Our target is a zinc finger protein of the DksA/TraR C4 type. The site we are looking at combines a helical face with the cysteine-bearing loops beside it, and our binder is an antibody Fv.

Here is the target: MKAHQLDVFRKALTARAQEIDQLNKDSKDAADTVALDQSKVGRLSRMDAMQAQQMAQETARRRQQQLQKIKSALYRLEDGNYGYCFTCGDAIDIGRLNFDPASTRCIGCMDN

And here is the starting design: VH: QVQLQESGPGLVKPSETLSLTCTVSGFSASRYSVHWVRQAPGKGLEWLGVIDGEGGPHYNTPFTSRLTISVDTSKNQFSLKLSSVTAADTAVYYCARMIQGSLDHWGQGTLVTVSS VL: EIVLTQSPDFQSVTPKEKVTITCRASQSVGKRLHWYQQKPDQSPKLLIKHVSELQSGIPSRFSGSGSGTDFTLTINSLEAEDAATYYCQQYDGSLWTFGQGTKLEIK

Predicted structure:
């Protein structure tokens, strides 16, 4: 893989990580606001706020998983291992990397 | 500096389970896959299997019923268990780190003899 | 399973000669072919990765070539320390296999 291709992927991964960090920050602020309002609202509004909090927690969890995947890919760029399957070492198809730069496994190893 | 070191009993009785540990340093077990390769005395290299720090193991076909490869990332250790051993399992056992499909660092190997 | 067949199995060689070792795969492996050197009583050592990429610290007298099913390891001017057994290795996305080995001895 050429140096300019690696730089394209590094920039894409860095930008996506920054975007997720901002989304997590915005979601945390919204969740904290809902939690504060629960002490001042009626029973039915508290049930709606609890449901919104559960959805926000699930969204944050999924984003954290995505961030870990991105961090792993950035580390592999730094180590010179980017673009190769983490499990078997086979080259990952460039089309898959263009679609999902955080891919760390080839198609044959994803089902494990 | 990257190092791998195999350890375990040098002698195992037939029908018992061979157990080995590969302790790694200079890299995180969570970020690299490690392969197990063995070599019977006077013979060539035989691939046994691989595991990465986040995935399940993959085994060479003849060993799928007897071989278990595992990883403990908190201890930077890989493990191999081979059940129901016979004299044919006498070999030097190596662990090796994979980078881009090649095995760039190997342990020193440990001889395991299967004998009554 | 892809079988790798090396040739020759054994060769007695004179220092400073050019030595050629071949590895033939039963099916195409593209460029997923690597070479290892194993000196007596030592662990294998990676020489060449992806057919022709010389591993760091390996002398430039070693080179590799080939593609698909036919691969060659060349030692351009043999030195005494090159007495060893040489293995090719491939992976096909599921299985890793090694060639049977080529032992080089000094005359």
């Amino acid at each position: 893989m050429k140096a300019h291709q690696l730089d394209v992927f590094r920039k894409a991964l860095t930008a996506r990580a920054q975007e997720i960090d901002q989304l997590n920050k915005d979601s945390k602020d919204a969740a904290d606001t809902v939690a504060l309002d629960q002490s001042k609202v009626g029973r039915l509004s508290r049930m709606d706020a609890m449901q919104a909090q559960q959805m926000a927690q699930e969204t944050a969890r999924r984003r954290q998983q995505q961030l870990q995947k991105i961090k792993s890919a950035l580390y592999r760029l730094e180590d010179g291992n980017y673009g190769y399957c983490f499990t078997c070492g086979d080259a990952i198809d460039i089309g898959r990397l263009n679609f999902d730069p955080a891919s760390t496994r080839c198609i044959g190893c994803m089902d494990n | 500096q990257v190092q791998l070191q195999e350890s375990g009993p040098g002698l195992v009785k037939p029908s018992e389970t061979l157990s080995l540990t590969c302790t790694v340093s200079g890299f995180s077990a969570s970020r690299y896959s490690v392969h197990w390769v063995r070599q019977a005395p006077g013979k060539g290299l035989e691939w046994l299997g691989v595991i990465d720090g986040e995935g399940g193991p993959h085994y060479n076909t003849p060993f799928t019923s007897r071989l278990t490869i595992s990883v403990d990332t908190s201890k930077n250790q890989f493990s191999l268990k081979l059940s129901s051993v016979t004299a044919a399992d006498t070999a030097v056992y190596y662990c090796a780190r994979m980078i881009q499909g090649s095995l760039d660092h190997w342990g020193q190997g440990t001889l395991v003899t299967v004998s009554s | 399973e892809i079988v790798l067949t090396q040739s020759p199995d054994f060769q007695s060689v004179t220092p400073k000669e050019k030595v050629t070792i071949t590895c033939r795969a039963s099916q195409s492996v593209g460029k997923r072919l690597h070479w290892y050197q194993q000196k007596p009583d030592q662990s294998p050592k990676l020489l060449i990765k992806h057919v022709s990429e010389l591993q760091s610290g390996i002398p430039s007298r070693f080179s590799g070539s080939g593609s698909g099913t036919d691969f060659t390891l060349t030692i351009n001017s043999l030195e005494a320390e090159d007495a060893a057994t040489y293995y090719c290795q491939q992976y096909d996305g599921s299985l890793w296999t090694f060639g049977q080995g080529t032992k080089l001895e000094i005359k």

Numbering runs sequentially along each chain, not by an antibody scheme. H: and L: mark the binder's heavy and light chains, and residues without a prefix belong to the target. Each mutant is made from, and compared with, the best design so far, which we call the parent. All structures and binding effects here come from computation, not experiment.

## H:Ser30→Gly and H:Ser33→Met

We begin in CDR-H1 with H:Ser30→Gly and H:Ser33→Met, and predicted affinity drops sharply. In the parent, both serines graze Phe86, and H:Ser33 also brushes Thr87. The mutant cannot be placed reliably on the target. Methionine may crowd that spot, or glycine may loosen the loop, but we cannot separate the two.

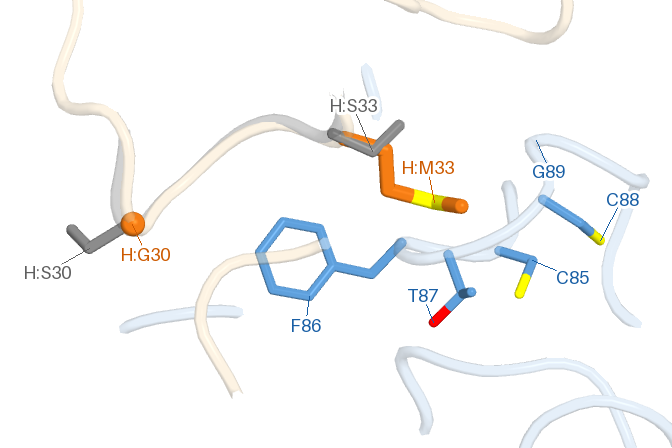
H:Ser30→Gly and H:Ser33→Met are laid onto the parent's pose, with old side chains gray, new ones orange and target residues Cys85 to Gly89 blue. Here and below, any dashes link polar atoms that lie close in one sampled model; some don't hold up in repeat predictions, and the text doesn't count them.

## H:Ser30→Thr

If we introduce H:Ser30→Thr, binding is expected to stay about the same. Threonine skims Phe86 just as serine does, so its extra methyl group seems to find little to do. We keep serine.

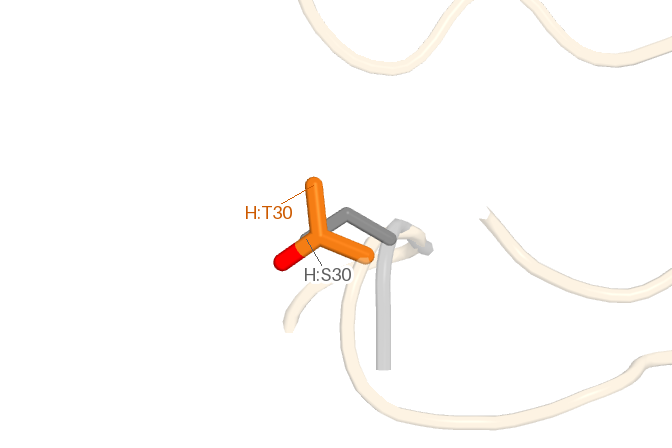
H:Ser30→Thr is shown with no target residue near enough to draw.

## H:Gln100→Gly

With H:Gln100→Gly, the modelled interface is likely worse than the parent's. This CDR-H3 glutamine hydrogen-bonds to the Gly80 backbone and rests against Tyr84. Glycine has no side chain for either job, which may explain why no convincing pose emerges.

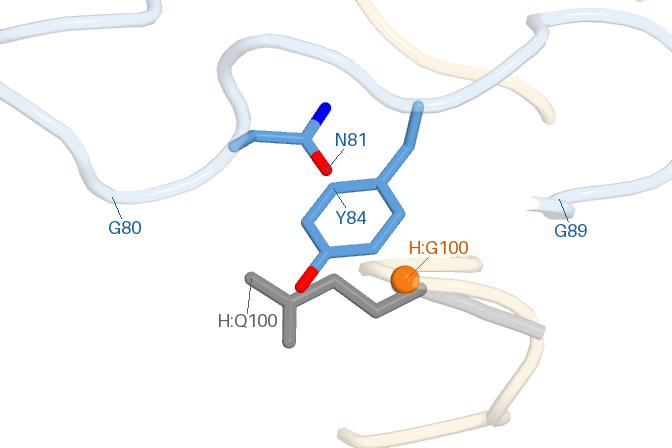
H:Gln100→Gly is shown with Gly80, Asn81, Tyr84 and Gly89.

## H:Val50→Asn

Were we to make H:Val50→Asn in CDR-H2, predicted binding would probably be unchanged. Valine only brushes Thr87, whereas asparagine hydrogen-bonds to its backbone. Other contacts appear, including a bond from H:Glu54 to Thr104, while L:Tyr91 leaves Asp90. Perhaps the cost of stripping water from the amide offsets the gains. Valine stays.

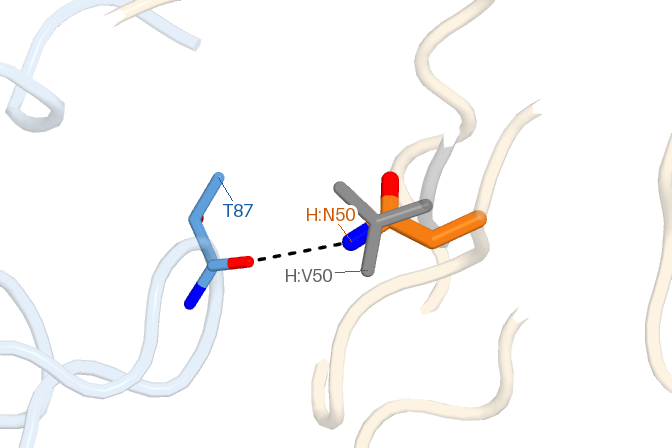
H:Val50→Asn is shown beside Thr87.

## H:Tyr32→Thr

By the model's reckoning, H:Tyr32→Thr gives a weaker binder than the parent. The CDR-H1 tyrosine hydrogen-bonds to Asp79, and the mutant has no dependable pose. Threonine also carries a hydroxyl, but presumably on too short a side chain to reach.

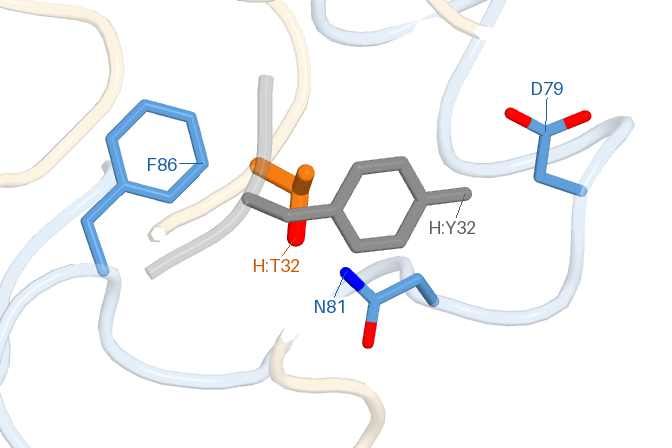
H:Tyr32→Thr is shown with Asp79, Asn81 and Phe86.

## H:Glu54→Tyr

The H:Glu54→Tyr mutant behaves, in prediction, as the parent's equal. Glutamate in CDR-H2 lies against Phe86 and forms a salt bridge with Arg105. Tyrosine gives up that bridge but keeps Phe86, adds packing against Lys69 and Thr104, and hydrogen-bonds to Ser72. With neighbouring hydrogen bonds also rearranging, this looks like an even trade, and we retain glutamate.

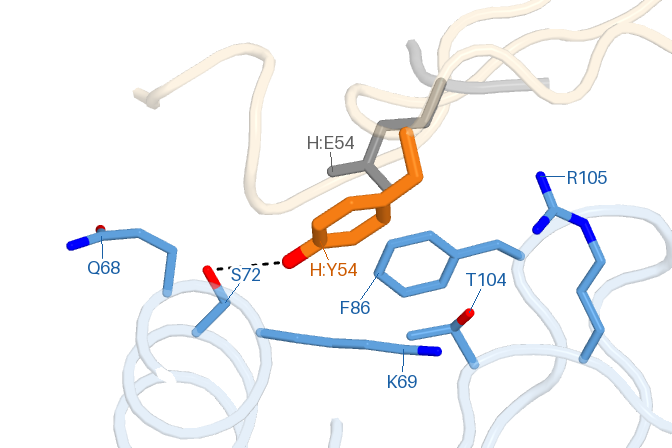
H:Glu54→Tyr is shown among Lys69, Ser72, Phe86, Thr104 and Arg105.

## H:Ser33→His and H:Gln100→His

For H:Ser33→His together with H:Gln100→His, predicted affinity is far down. No trustworthy pose remains to show what becomes of the glutamine's contacts with Gly80 and Tyr84. Either ring could be responsible, although this is the second large loss involving a bulkier residue at H:33, next to Phe86 and Thr87.

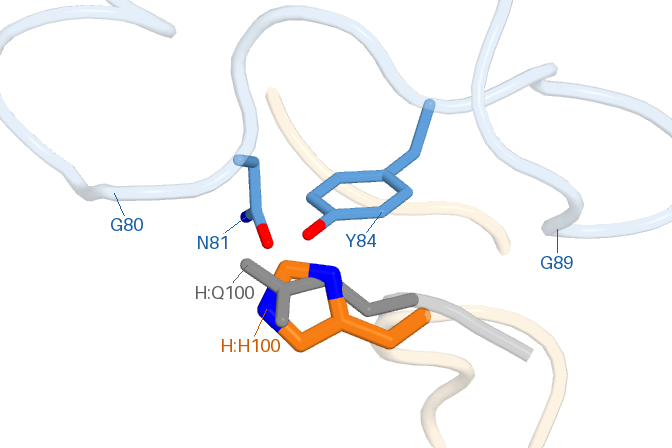
H:Gln100→His is shown with Gly80, Asn81, Tyr84 and Gly89.

## H:Asp52→Gln and H:His58→Gln

If we put H:Asp52→Gln and H:His58→Gln into CDR-H2, binding is expected to weaken greatly. The aspartate touches Phe86, hydrogen-bonds to Thr87 and pairs with the charge of Arg105, while the histidine leans on Thr87. The mutant's placement is uncertain. Losing the salt bridge is a plausible cause, but neither mutation is tested alone.

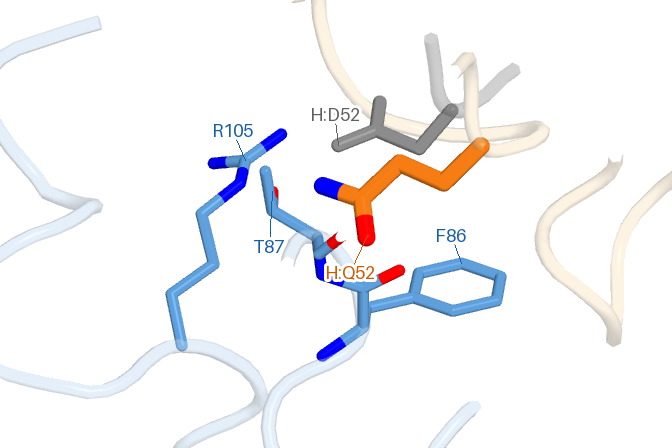
H:Asp52→Gln is shown with Phe86, Thr87 and Arg105.

## H:Gln100→Val

The computed interface for H:Gln100→Val likely falls short of the parent's, and again we have no reliable pose. Valine offers a hydrophobic surface, but its side chain cannot hydrogen-bond to Gly80. Alongside the glycine result, this suggests that glutamine's reach and polar tip matter.

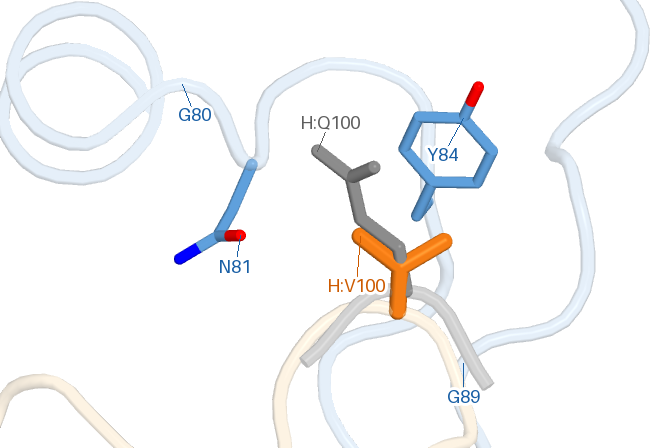
H:Gln100→Val is shown with Gly80, Asn81, Tyr84 and Gly89.

## L:Asp92→Leu

Were we to make L:Asp92→Leu in CDR-L3, predicted binding would probably improve. The aspartate has no consistent target contact, and leucine only grazes Asp90. Next door, however, the L:Gly93 backbone gains a hydrogen bond to Asp90. H:Tyr32 also settles against Asp79, and H:Val50 replaces H:His58 against Thr87. Removing a negative charge near Asp90 may matter more than leucine's own packing. This mutant becomes the parent.

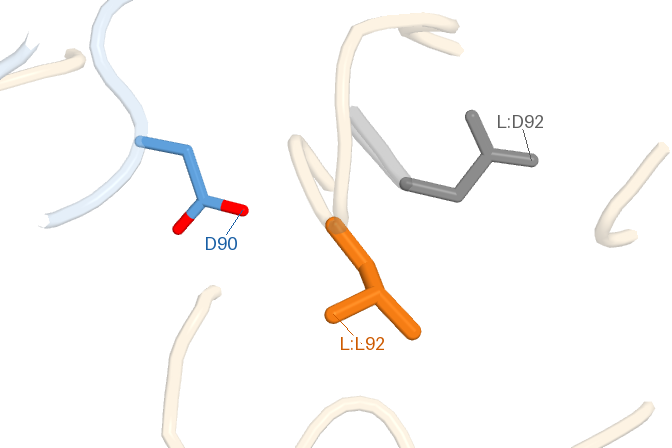
L:Asp92→Leu is shown beside Asp90.

## L:Arg32→Tyr

The model judges L:Arg32→Tyr a weaker binder than our new parent. The CDR-L1 arginine forms a salt bridge with Asp90, whereas tyrosine rests against Ala91. That packing apparently cannot replace a complementary charge, so arginine stays.

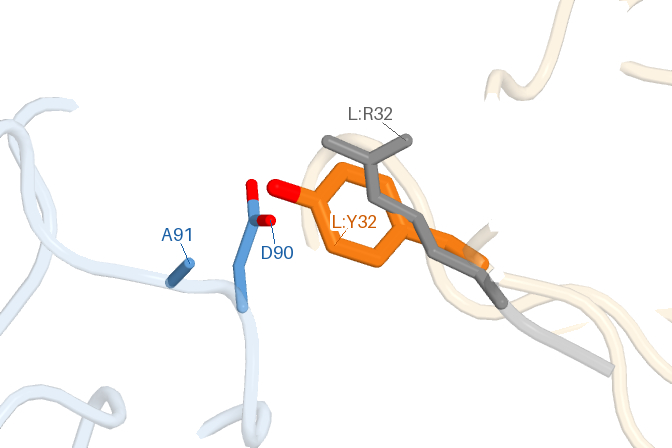
L:Arg32→Tyr is shown with Asp90 and Ala91.

## H:Arg31→His and L:Ser94→Ile

The mutant combining H:Arg31→His and L:Ser94→Ile behaves as an improved binder in prediction. Histidine keeps arginine's contact with Tyr75 and adds packing and a hydrogen bond at Ser72. In CDR-L3, serine scarcely reaches Cys88 and Cys109, while the larger isoleucine sits against Thr87 and Cys109.

Elsewhere, H:Tyr32 gains packing and H:Glu54 bonds to Thr104, but the hydrogen bonds from H:Asp52 to Thr87 and L:Gly93 to Asp90 disappear. A closer fit at either mutated position could explain the gain, and we carry both forward.

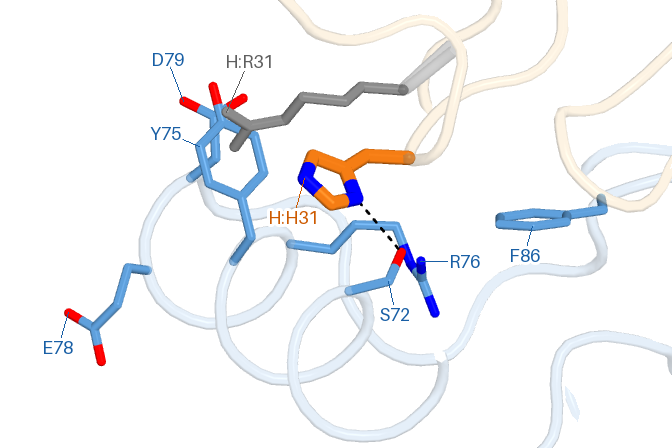
H:Arg31→His is shown with nearby residues including Ser72, Tyr75, Asp79 and Phe86.

## H:Val50→Thr

With H:Val50→Thr, predicted affinity goes down. Valine lightly touches Phe86 and Thr87, while threonine makes no lasting contact. Polarity alone is an unlikely explanation, since asparagine is tolerated in an earlier parent. Perhaps a polar group here needs a hydrogen bond to pay its way.

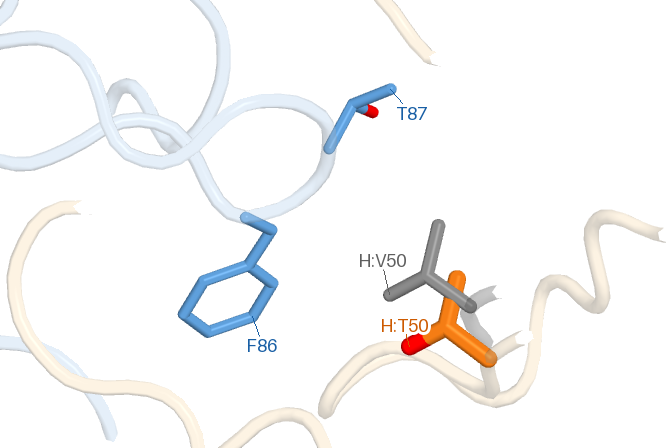
H:Val50→Thr is shown with Phe86 and Thr87.

## H:Ile99→Tyr

If we introduce H:Ile99→Tyr into CDR-H3, binding is expected to improve. Isoleucine contacts only Asn81. Tyrosine spreads across Asp79, Gly80 and Asn81 and hydrogen-bonds to the Asp79 backbone. That seems to outweigh two losses: H:Tyr32's contact with Asn81, and a backbone hydrogen bond between H:Gly101 and Gly89. We take this as the parent.

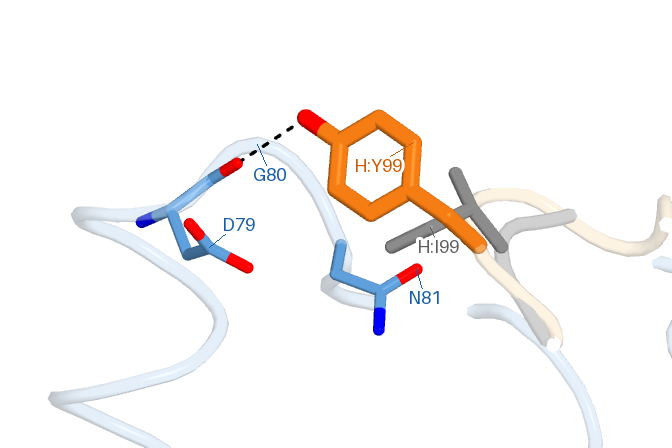
H:Ile99→Tyr is shown with Asp79, Gly80 and Asn81.

## H:Tyr99→Thr

For H:Tyr99→Thr, the modelled interface is likely poorer than the parent's. Threonine reaches only Asn81, much like isoleucine, and H:Tyr32 regains its contact there. Both short, branched residues trail tyrosine, which suggests that this position benefits from the long ring.

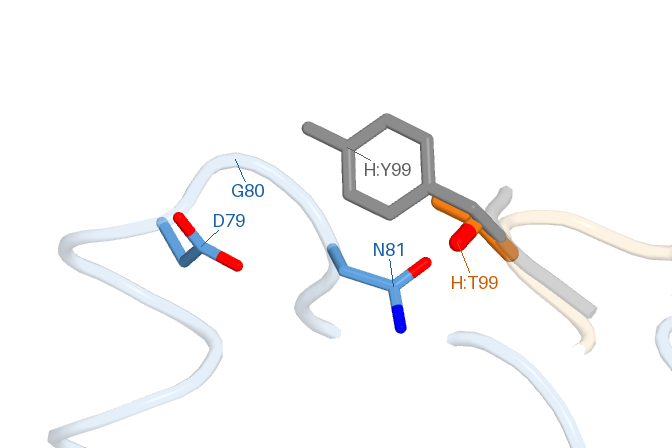
H:Tyr99→Thr is shown with Asp79, Gly80 and Asn81.

## H:Tyr32→Phe

Were we to make H:Tyr32→Phe, predicted binding would probably suffer. Phenylalanine still touches Asp79, but loses the hydrogen bond to it and the packing against Tyr75. Recall that threonine also falls short here. The position appears to need a hydroxyl held out at the end of a ring.

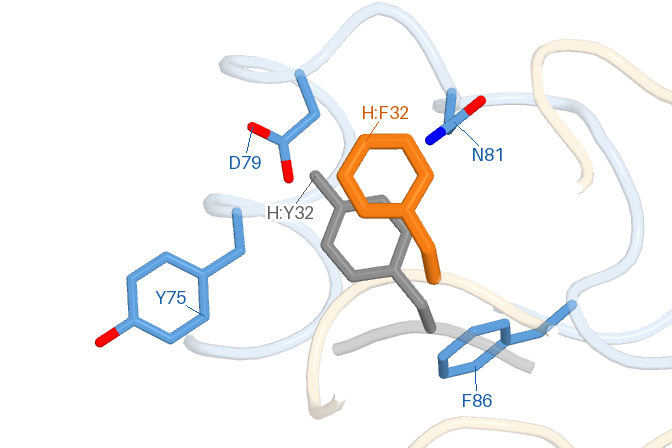
H:Tyr32→Phe is shown with Tyr75, Asp79, Asn81 and Phe86.

## The resulting design

Our best design carries H:Arg31→His, H:Ile99→Tyr, L:Asp92→Leu and L:Ser94→Ile. It is predicted to be far better than the start, with a confidently modelled interface.

Here is its sequence: VH: QVQLQESGPGLVKPSETLSLTCTVSGFSASHYSVHWVRQAPGKGLEWLGVIDGEGGPHYNTPFTSRLTISVDTSKNQFSLKLSSVTAADTAVYYCARMYQGSLDHWGQGTLVTVSS VL: EIVLTQSPDFQSVTPKEKVTITCRASQSVGKRLHWYQQKPDQSPKLLIKHVSELQSGIPSRFSGSGSGTDFTLTINSLEAEDAATYYCQQYLGILWTFGQGTKLEIK

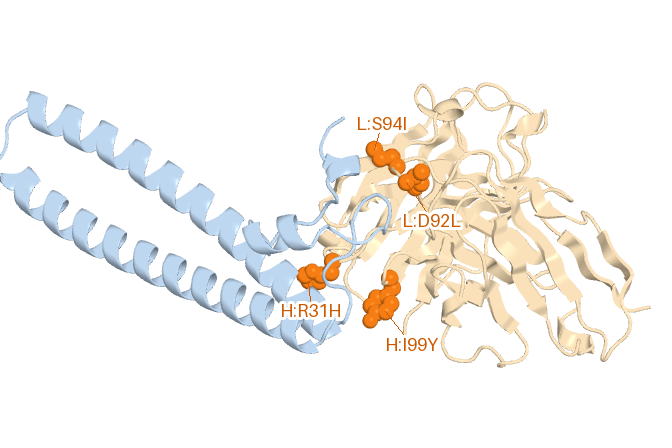
The whole complex shows the target in pale blue and the binder in pale orange, with side chains that differ from the start as orange spheres.

So what does this target want? Along Asp79 to Tyr84, the predictions favor long side chains that both pack and hydrogen-bond: tyrosines at H:32 and H:99, and glutamine at H:100. Near Asp90, they favor a positive L:Arg32 and an uncharged leucine at L:92. Histidine at H:31 and isoleucine at L:94 are supported as a pair.

Around Phe86 and Arg105, the modelled interface uses the acidic H:Asp52 and H:Glu54, though tyrosine does about as well at H:54. H:His58 covers Thr87, while H:Met98, L:Tyr91 and L:Trp96, three positions never varied, pack along the same target loop.

The predictions argue against shortening H:32, H:99 or H:100, removing the H:Tyr32 hydroxyl, giving up the L:Arg32 charge, or putting threonine at H:50. More tentatively, because the evidence comes from double mutants, they favor keeping H:33 small and leaving H:Asp52 and H:His58 in place.